# Substitutions at a nanobody interface with a fungal cupin domain

The target was a cupin type-1 domain-containing protein from Dikarya: MVETYNIGSRSECERLVKSWGFKHVFTWADGSNAYYPPHTHGGLTTHLIRRGTMTIAYPDDNAKSTSRDIKETFGVGARVDVPAGKRHEVWIGDEGCEYVIGE

The starting nanobody, numbered sequentially along its chain, was: AVQLQASGGGFVQPGGSLRLSCAASGFLIYNYAIGWFRQAPGKEREFVSAIIVFLDKTYYADSVKGRFTISRDNSKNTVYLQMNSLRAEDTATYYCAATQRNLVRRQEKYAYWGQGTQVTVSS

Here is the predicted structure of the unmutated complex.
Amino acid sequence: MVETYNIGSRSECERLVKSWGFKHVFTWADGSNAYYPPHTHGGLTTHLIRRGTMTIAYPDDNAKSTSRDIKETFGVGARVDVPAGKRHEVWIGDEGCEYVIGE
Amino acid sequence: AVQLQASGGGFVQPGGSLRLSCAASGFLIYNYAIGWFRQAPGKEREFVSAIIVFLDKTYYADSVKGRFTISRDNSKNTVYLQMNSLRAEDTATYYCAATQRNLVRRQEKYAYWGQGTQVTVSS
């Protein structure tokens, strides 16, 4: 079961992410087909999707299979958490993606 | 209220250097991309350089690569444009602007604009 949130205004979404305990919260938007090669963050990060889609993979989880076989696409209302230090790769959908970042 | 203050322009001979500053208030530059654009008289405004601050990712127009360097100081909430090896064609009013979108080269995607600072490179 995938947890999905009702999406209101930008400020309502930012308040929701703050309520999860994140200190730095802001909204970002990527254009069509933006790509982020494998990278890490020092702390836990969250992404609450307000519009569009984001596909994520974890290259280091592919010890038993290729990283390309383990991708997941998230849409509006999804909360996407990336653990501190976990390498991840991100593809933004054809219509772009707007999301609230919590750090 | 969101404000951007561009400064550091002036008169310089060809081959000289200037450093522009874009000081932000009302928001944290960490949450934004900050871009520099320039407009010479009679010409369209054009992209110069940008930084997506929280990603520390930089972008340059081909005409300035190797000569201009964008950087930031998060503690001063300020972005800098170091301009070296200046040429007459760099003469323009320089503007800084802010966006929360990754389309950093597209001026129509920037929501907030500072007043310009004049750079004049005269022989």

All statements about binding rest on a predicted score for the interface, and the structures too were computed rather than measured.

## CDR1, CDR2 and CDR3 along the target's F26–D30 strand

The first step combined Y30R in CDR1 with F54M in CDR2. Binder Y30 lay against target F26 and E103 and hydrogen-bonded to the latter, while binder F54 rested on target F26, W28 and I101. The pair ranked far worse than the start, which remained the working design. No reliable pose emerged. Removing two aromatic rings probably weakened the packing, though neither substitution could be blamed individually.

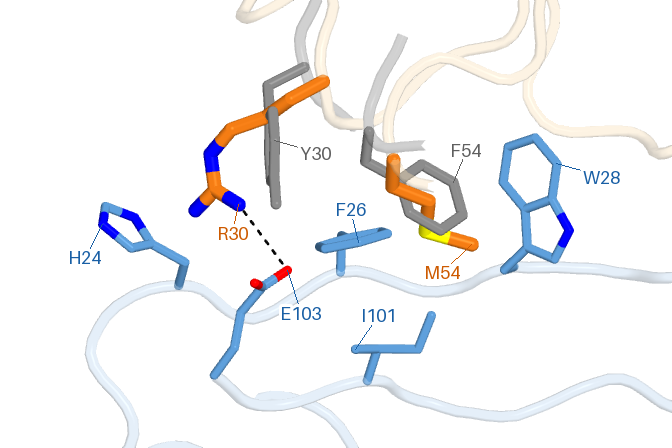
Y30R and F54M near target F26, W28, I101 and E103, with old side chains in gray, new ones in orange and target residues in blue. These views use one predicted model apiece and draw its polar contacts as dashes; the text goes by what most predictions agree on, which may be fewer bonds.

Q100L changed a CDR3 residue that hydrogen-bonded to target R10 and the T27 backbone, packed against W28 and paired its backbone with that of A29. It was predicted to be strongly deleterious, and the binder could not be placed with confidence. Leucine cannot make side-chain hydrogen bonds, which likely helped anchor the loop.

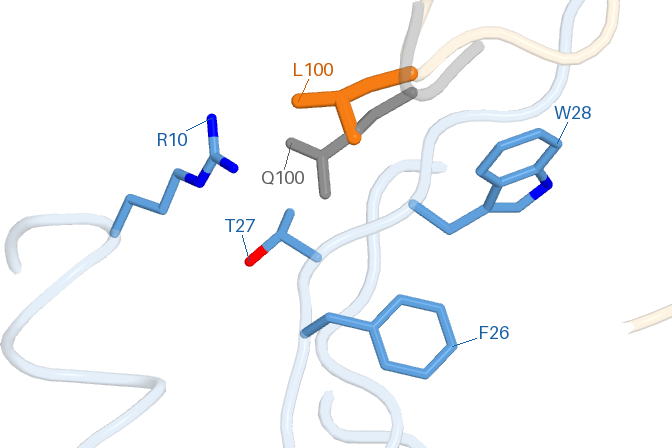
Q100L beside target R10, F26, T27 and W28.

Y30F removed the hydroxyl from the tyrosine touching target F26 and E103. This variant ranked worse. The ring still met both residues, but the hydrogen bond to E103 was gone, suggesting that the bond contributed.

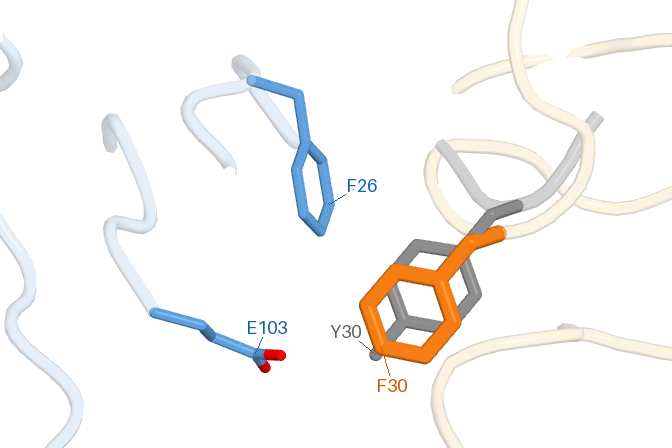
Y30F beside target F26 and E103.

The next step paired L55P with N102T. Binder L55 only grazed target Y36, whereas N102 packed against target W28 and D30 and hydrogen-bonded to D30 and the backbones of A29 and G31. Predicted binding was far worse, with no dependable pose. Proline may have distorted CDR2, or branched threonine may have fitted poorly along the strand.

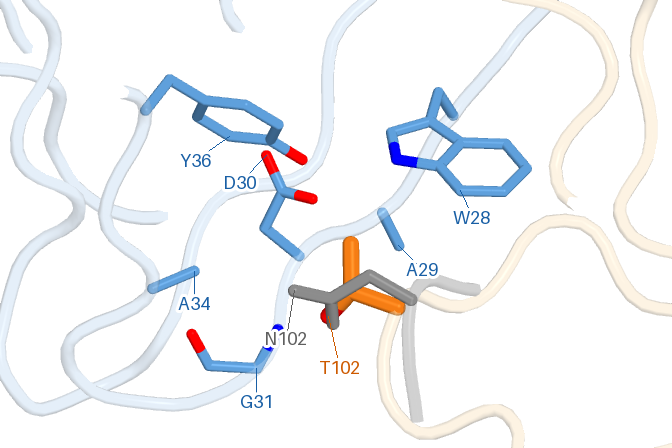
N102T, overlaid on the earlier design's pose, near target W28, A29, D30 and G31.

Y30H put a smaller ring in place of the tyrosine contacting target F26 and E103. It ranked better and entered the working design. Histidine kept the packing on F26 and the hydrogen bond to E103, although binder N102 lost its bond to target D30. A ring that can donate a hydrogen bond apparently suited this site, but the contacts did not explain the advantage over tyrosine.

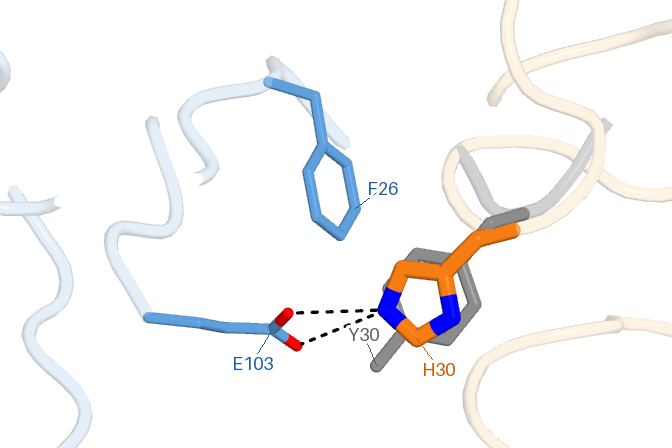
Y30H beside target F26 and E103.

I52F and L55V together altered CDR2 residues resting on target W28 and Y36, respectively. The variant was far inferior by the score, and its placement was uncertain. Phenylalanine may have crowded W28, or valine may have fallen short of Y36.

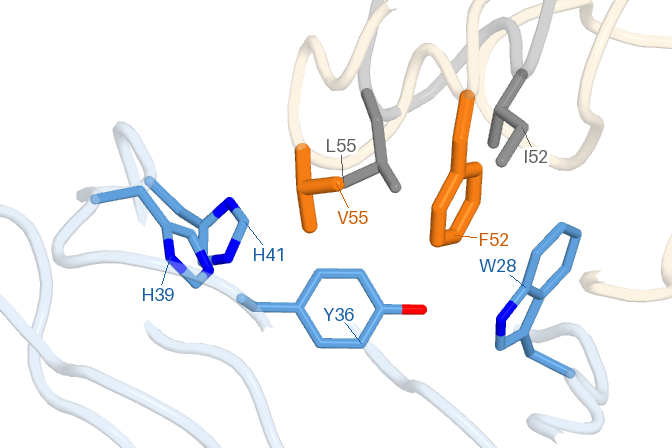
I52F and L55V near target W28, Y36, H39 and H41.

Q100L was then tried with H30 in place, the glutamine still engaging target R10, T27, W28 and A29. Again it ranked far worse and gave no reliable pose, consistent with a need for polar contacts here.

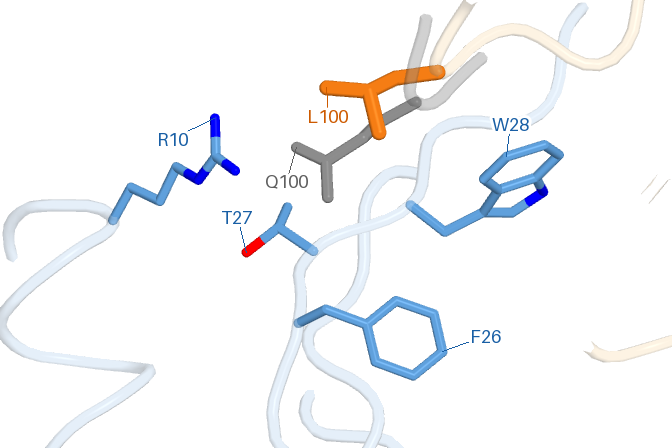
Q100L among target R10, F26, T27 and W28.

L55W enlarged the binder side chain lying against target Y36. The substitution was predicted to be deleterious. Tryptophan reached target Y36, H39, V90 and Y99 and hydrogen-bonded to Y99. Binder F54 gained contacts with target H41 and E103, and binder K57 bonded to the target Y35 backbone. However, both F54 and N102 lost their packing on target W28, which may have mattered more than everything gained.

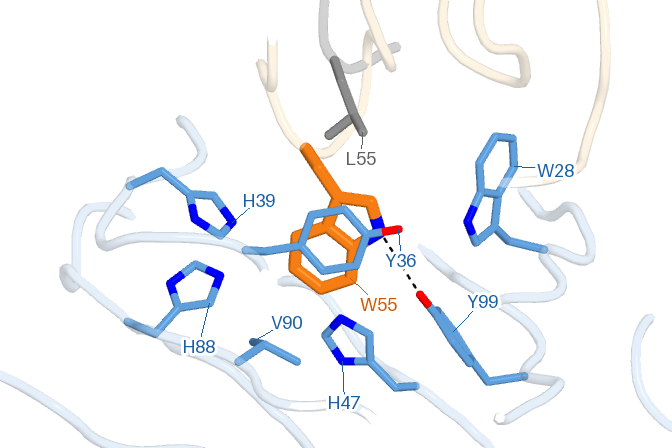
L55W with target W28, Y36, H39, V90 and Y99.

## CDR1 beside target H24 and F26

N31D introduced a negative charge at a binder position that touched target F26. The variant was predicted to bind better and became the working design. Aspartate retained F26 and added both packing and a hydrogen bond with target H24, plausibly because a carboxylate is a good acceptor for a histidine NH.

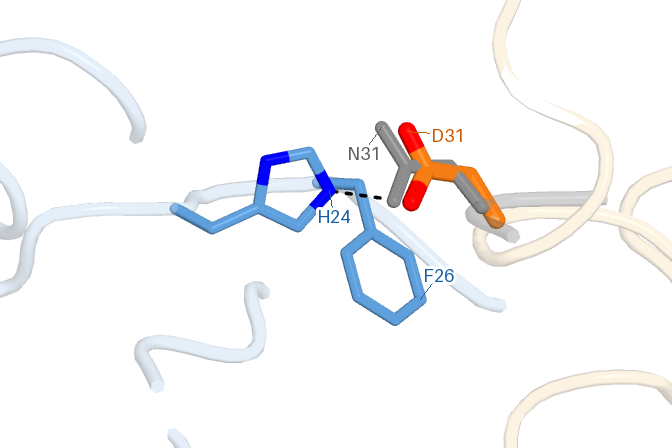
N31D beside target H24 and F26.

D31T replaced that aspartate, the partner of target H24 and F26, with a neutral, branched residue. It ranked worse. Threonine touched only F26, binder H30 came away from F26, and Q100 lost its bond to the target T27 backbone. The link to H24 may therefore have steadied other contacts.

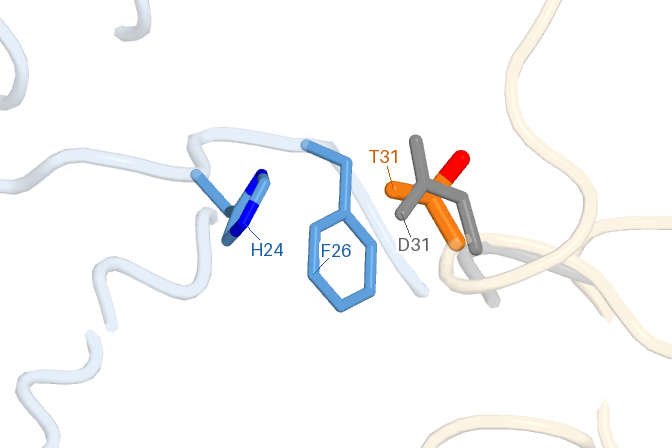
D31T beside target H24 and F26.

## The surface around target F26 and W28

F54L exchanged the binder ring on target F26, W28 and I101 for an aliphatic side chain. The result was far inferior by the score, and no trustworthy pose was found. Hydrophobicity alone seemed insufficient for this patch, whose aromatic residues probably favored a broad, flat partner.

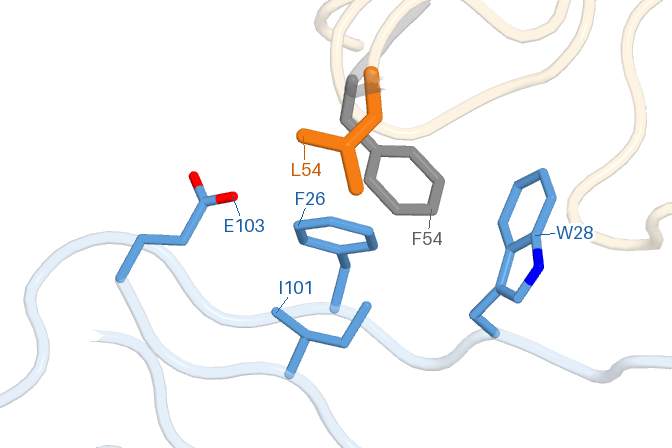
F54L near target F26, W28, I101 and E103.

I52M and F54I changed two binder residues that shared target W28, with F54 also covering F26 and I101. The pair ranked far worse and could not be confidently positioned. Given the F54L result, loss of the ring may have been enough, leaving the effect of I52M unknown.

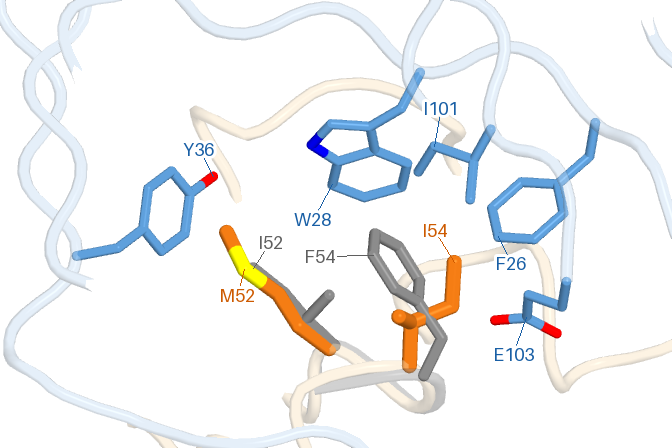
I52M and F54I, overlaid on the earlier design's pose, near target F26, W28, Y36 and I101.

Another step combined Y32W with N102Q. Binder Y32 made marginal contact with target W28, while N102 lay against W28 and D30 and bonded to the A29 and G31 backbones. This design was predicted to bind worse. W32 remained peripheral, and Q102 kept the packing and the A29 bond and reached target A34, but lost the bond to G31. Its extra methylene may have displaced the amide, although the two substitutions were not separated.

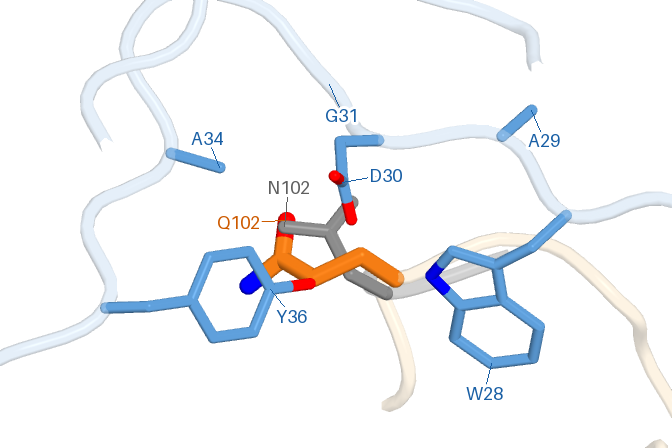
N102Q near target W28, A29, D30, G31 and A34.

H30N placed a small amide where histidine packed against target F26 and E103 and hydrogen-bonded to E103. It was predicted to be strongly deleterious. Asparagine scarcely reached either residue, suggesting that polarity was of little use without the size of a ring.

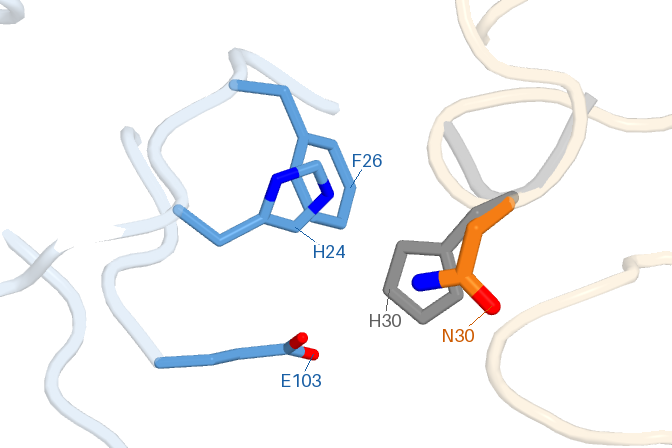
H30N near target H24, F26 and E103.

## CDR3 beside target A29 and G31

R101E and L103E made two CDR3 positions acidic. Binder R101 only brushed target W28 and A29, and L103 had no consistent contact in the working design. The pair was superior by the score, and both substitutions were carried forward. Binder E101 stayed marginal, while the binder's new E103 rested on target G31. In the starting design R101 had been close to target R51, so relief of charge repulsion may have helped, but neither substitution could be credited alone.

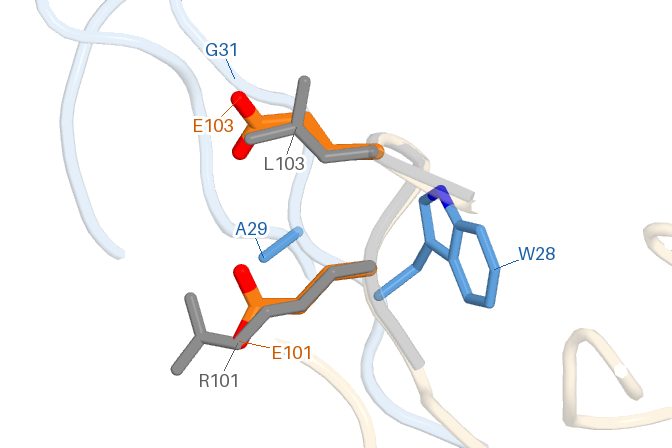
R101E and L103E near target W28, A29 and G31.

## CDR1 across target H24–W28

H30L replaced the binder histidine that touched target F26 and bonded to target E103. The variant ranked worse. Leucine packed against target H24 instead, in keeping with the inference that position 30 needed both a ring and a hydrogen-bond donor.

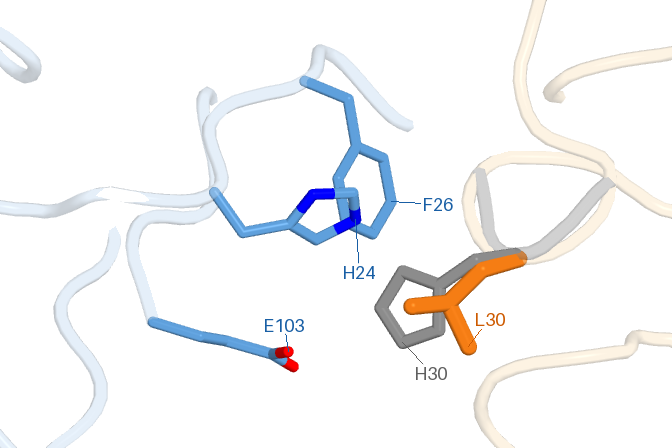
H30L near target H24, F26 and E103.

D31H was combined with A33Q. Binder D31 contacted target F26 and bonded to H24, while A33 lay at the fringe of target W28. Predicted binding was far worse. H31 kept only F26, and Q33 packed against W28. Binder H30 lost its packing on F26, and N102 traded its bond to the target G31 backbone for bonds to D30 and Y36. Losing H24 probably contributed, as with D31T, though the bulkier Q33 may also have shifted the loops.

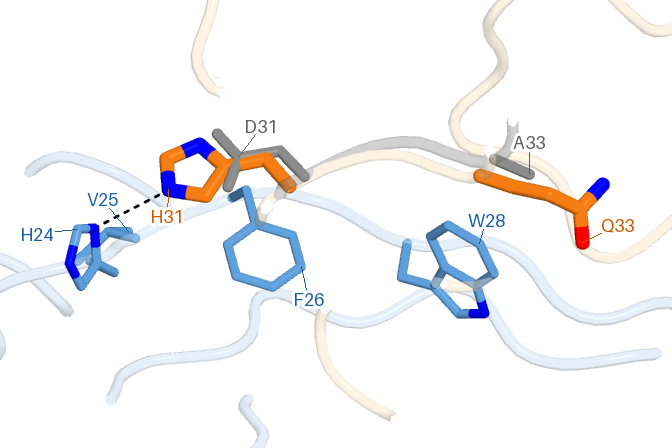
D31H and A33Q near target H24, V25, F26 and W28.

## The interface as a whole

The best design carried Y30H, N31D, R101E and L103E. It ranked far better than the start, and its interface was predicted with confidence.

Its sequence was: AVQLQASGGGFVQPGGSLRLSCAASGFLIHDYAIGWFRQAPGKEREFVSAIIVFLDKTYYADSVKGRFTISRDNSKNTVYLQMNSLRAEDTATYYCAATQENEVRRQEKYAYWGQGTQVTVSS

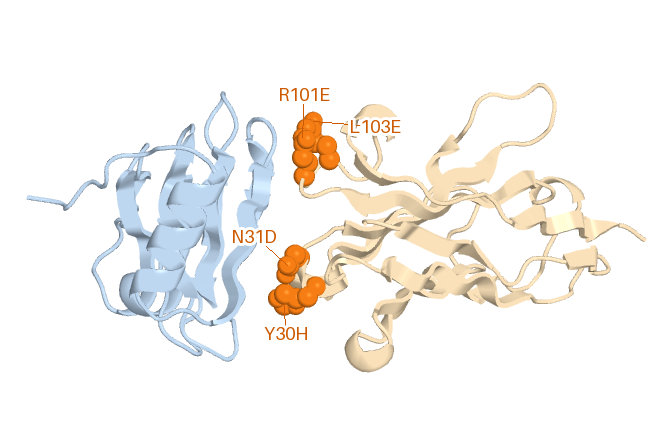
The final complex, with the target in pale blue, the binder in pale orange and side chains that differ from the start as orange spheres.

The predictions favored a binder that covered target F26 and W28 and made specific hydrogen bonds around them. In CDR2, this meant an aromatic F54, with aliphatic I52 on target W28 and L55 on target Y36. In CDR1, it meant a hydrogen-bonding ring at position 30 facing target E103, histidine being the best tried, and aspartate at position 31 facing target H24. In CDR3, the amide residues Q100 and N102 tied the loop to target R10 and the T27–G31 backbone, and glutamates at binder positions 101 and 103 were favored as a pair.

The predictions disfavored replacing the rings at binder positions 30 and 54 with non-aromatic side chains, putting leucine in place of Q100, and giving up the bond to target H24. Larger side chains that gained contacts while established ones were lost also ranked worse.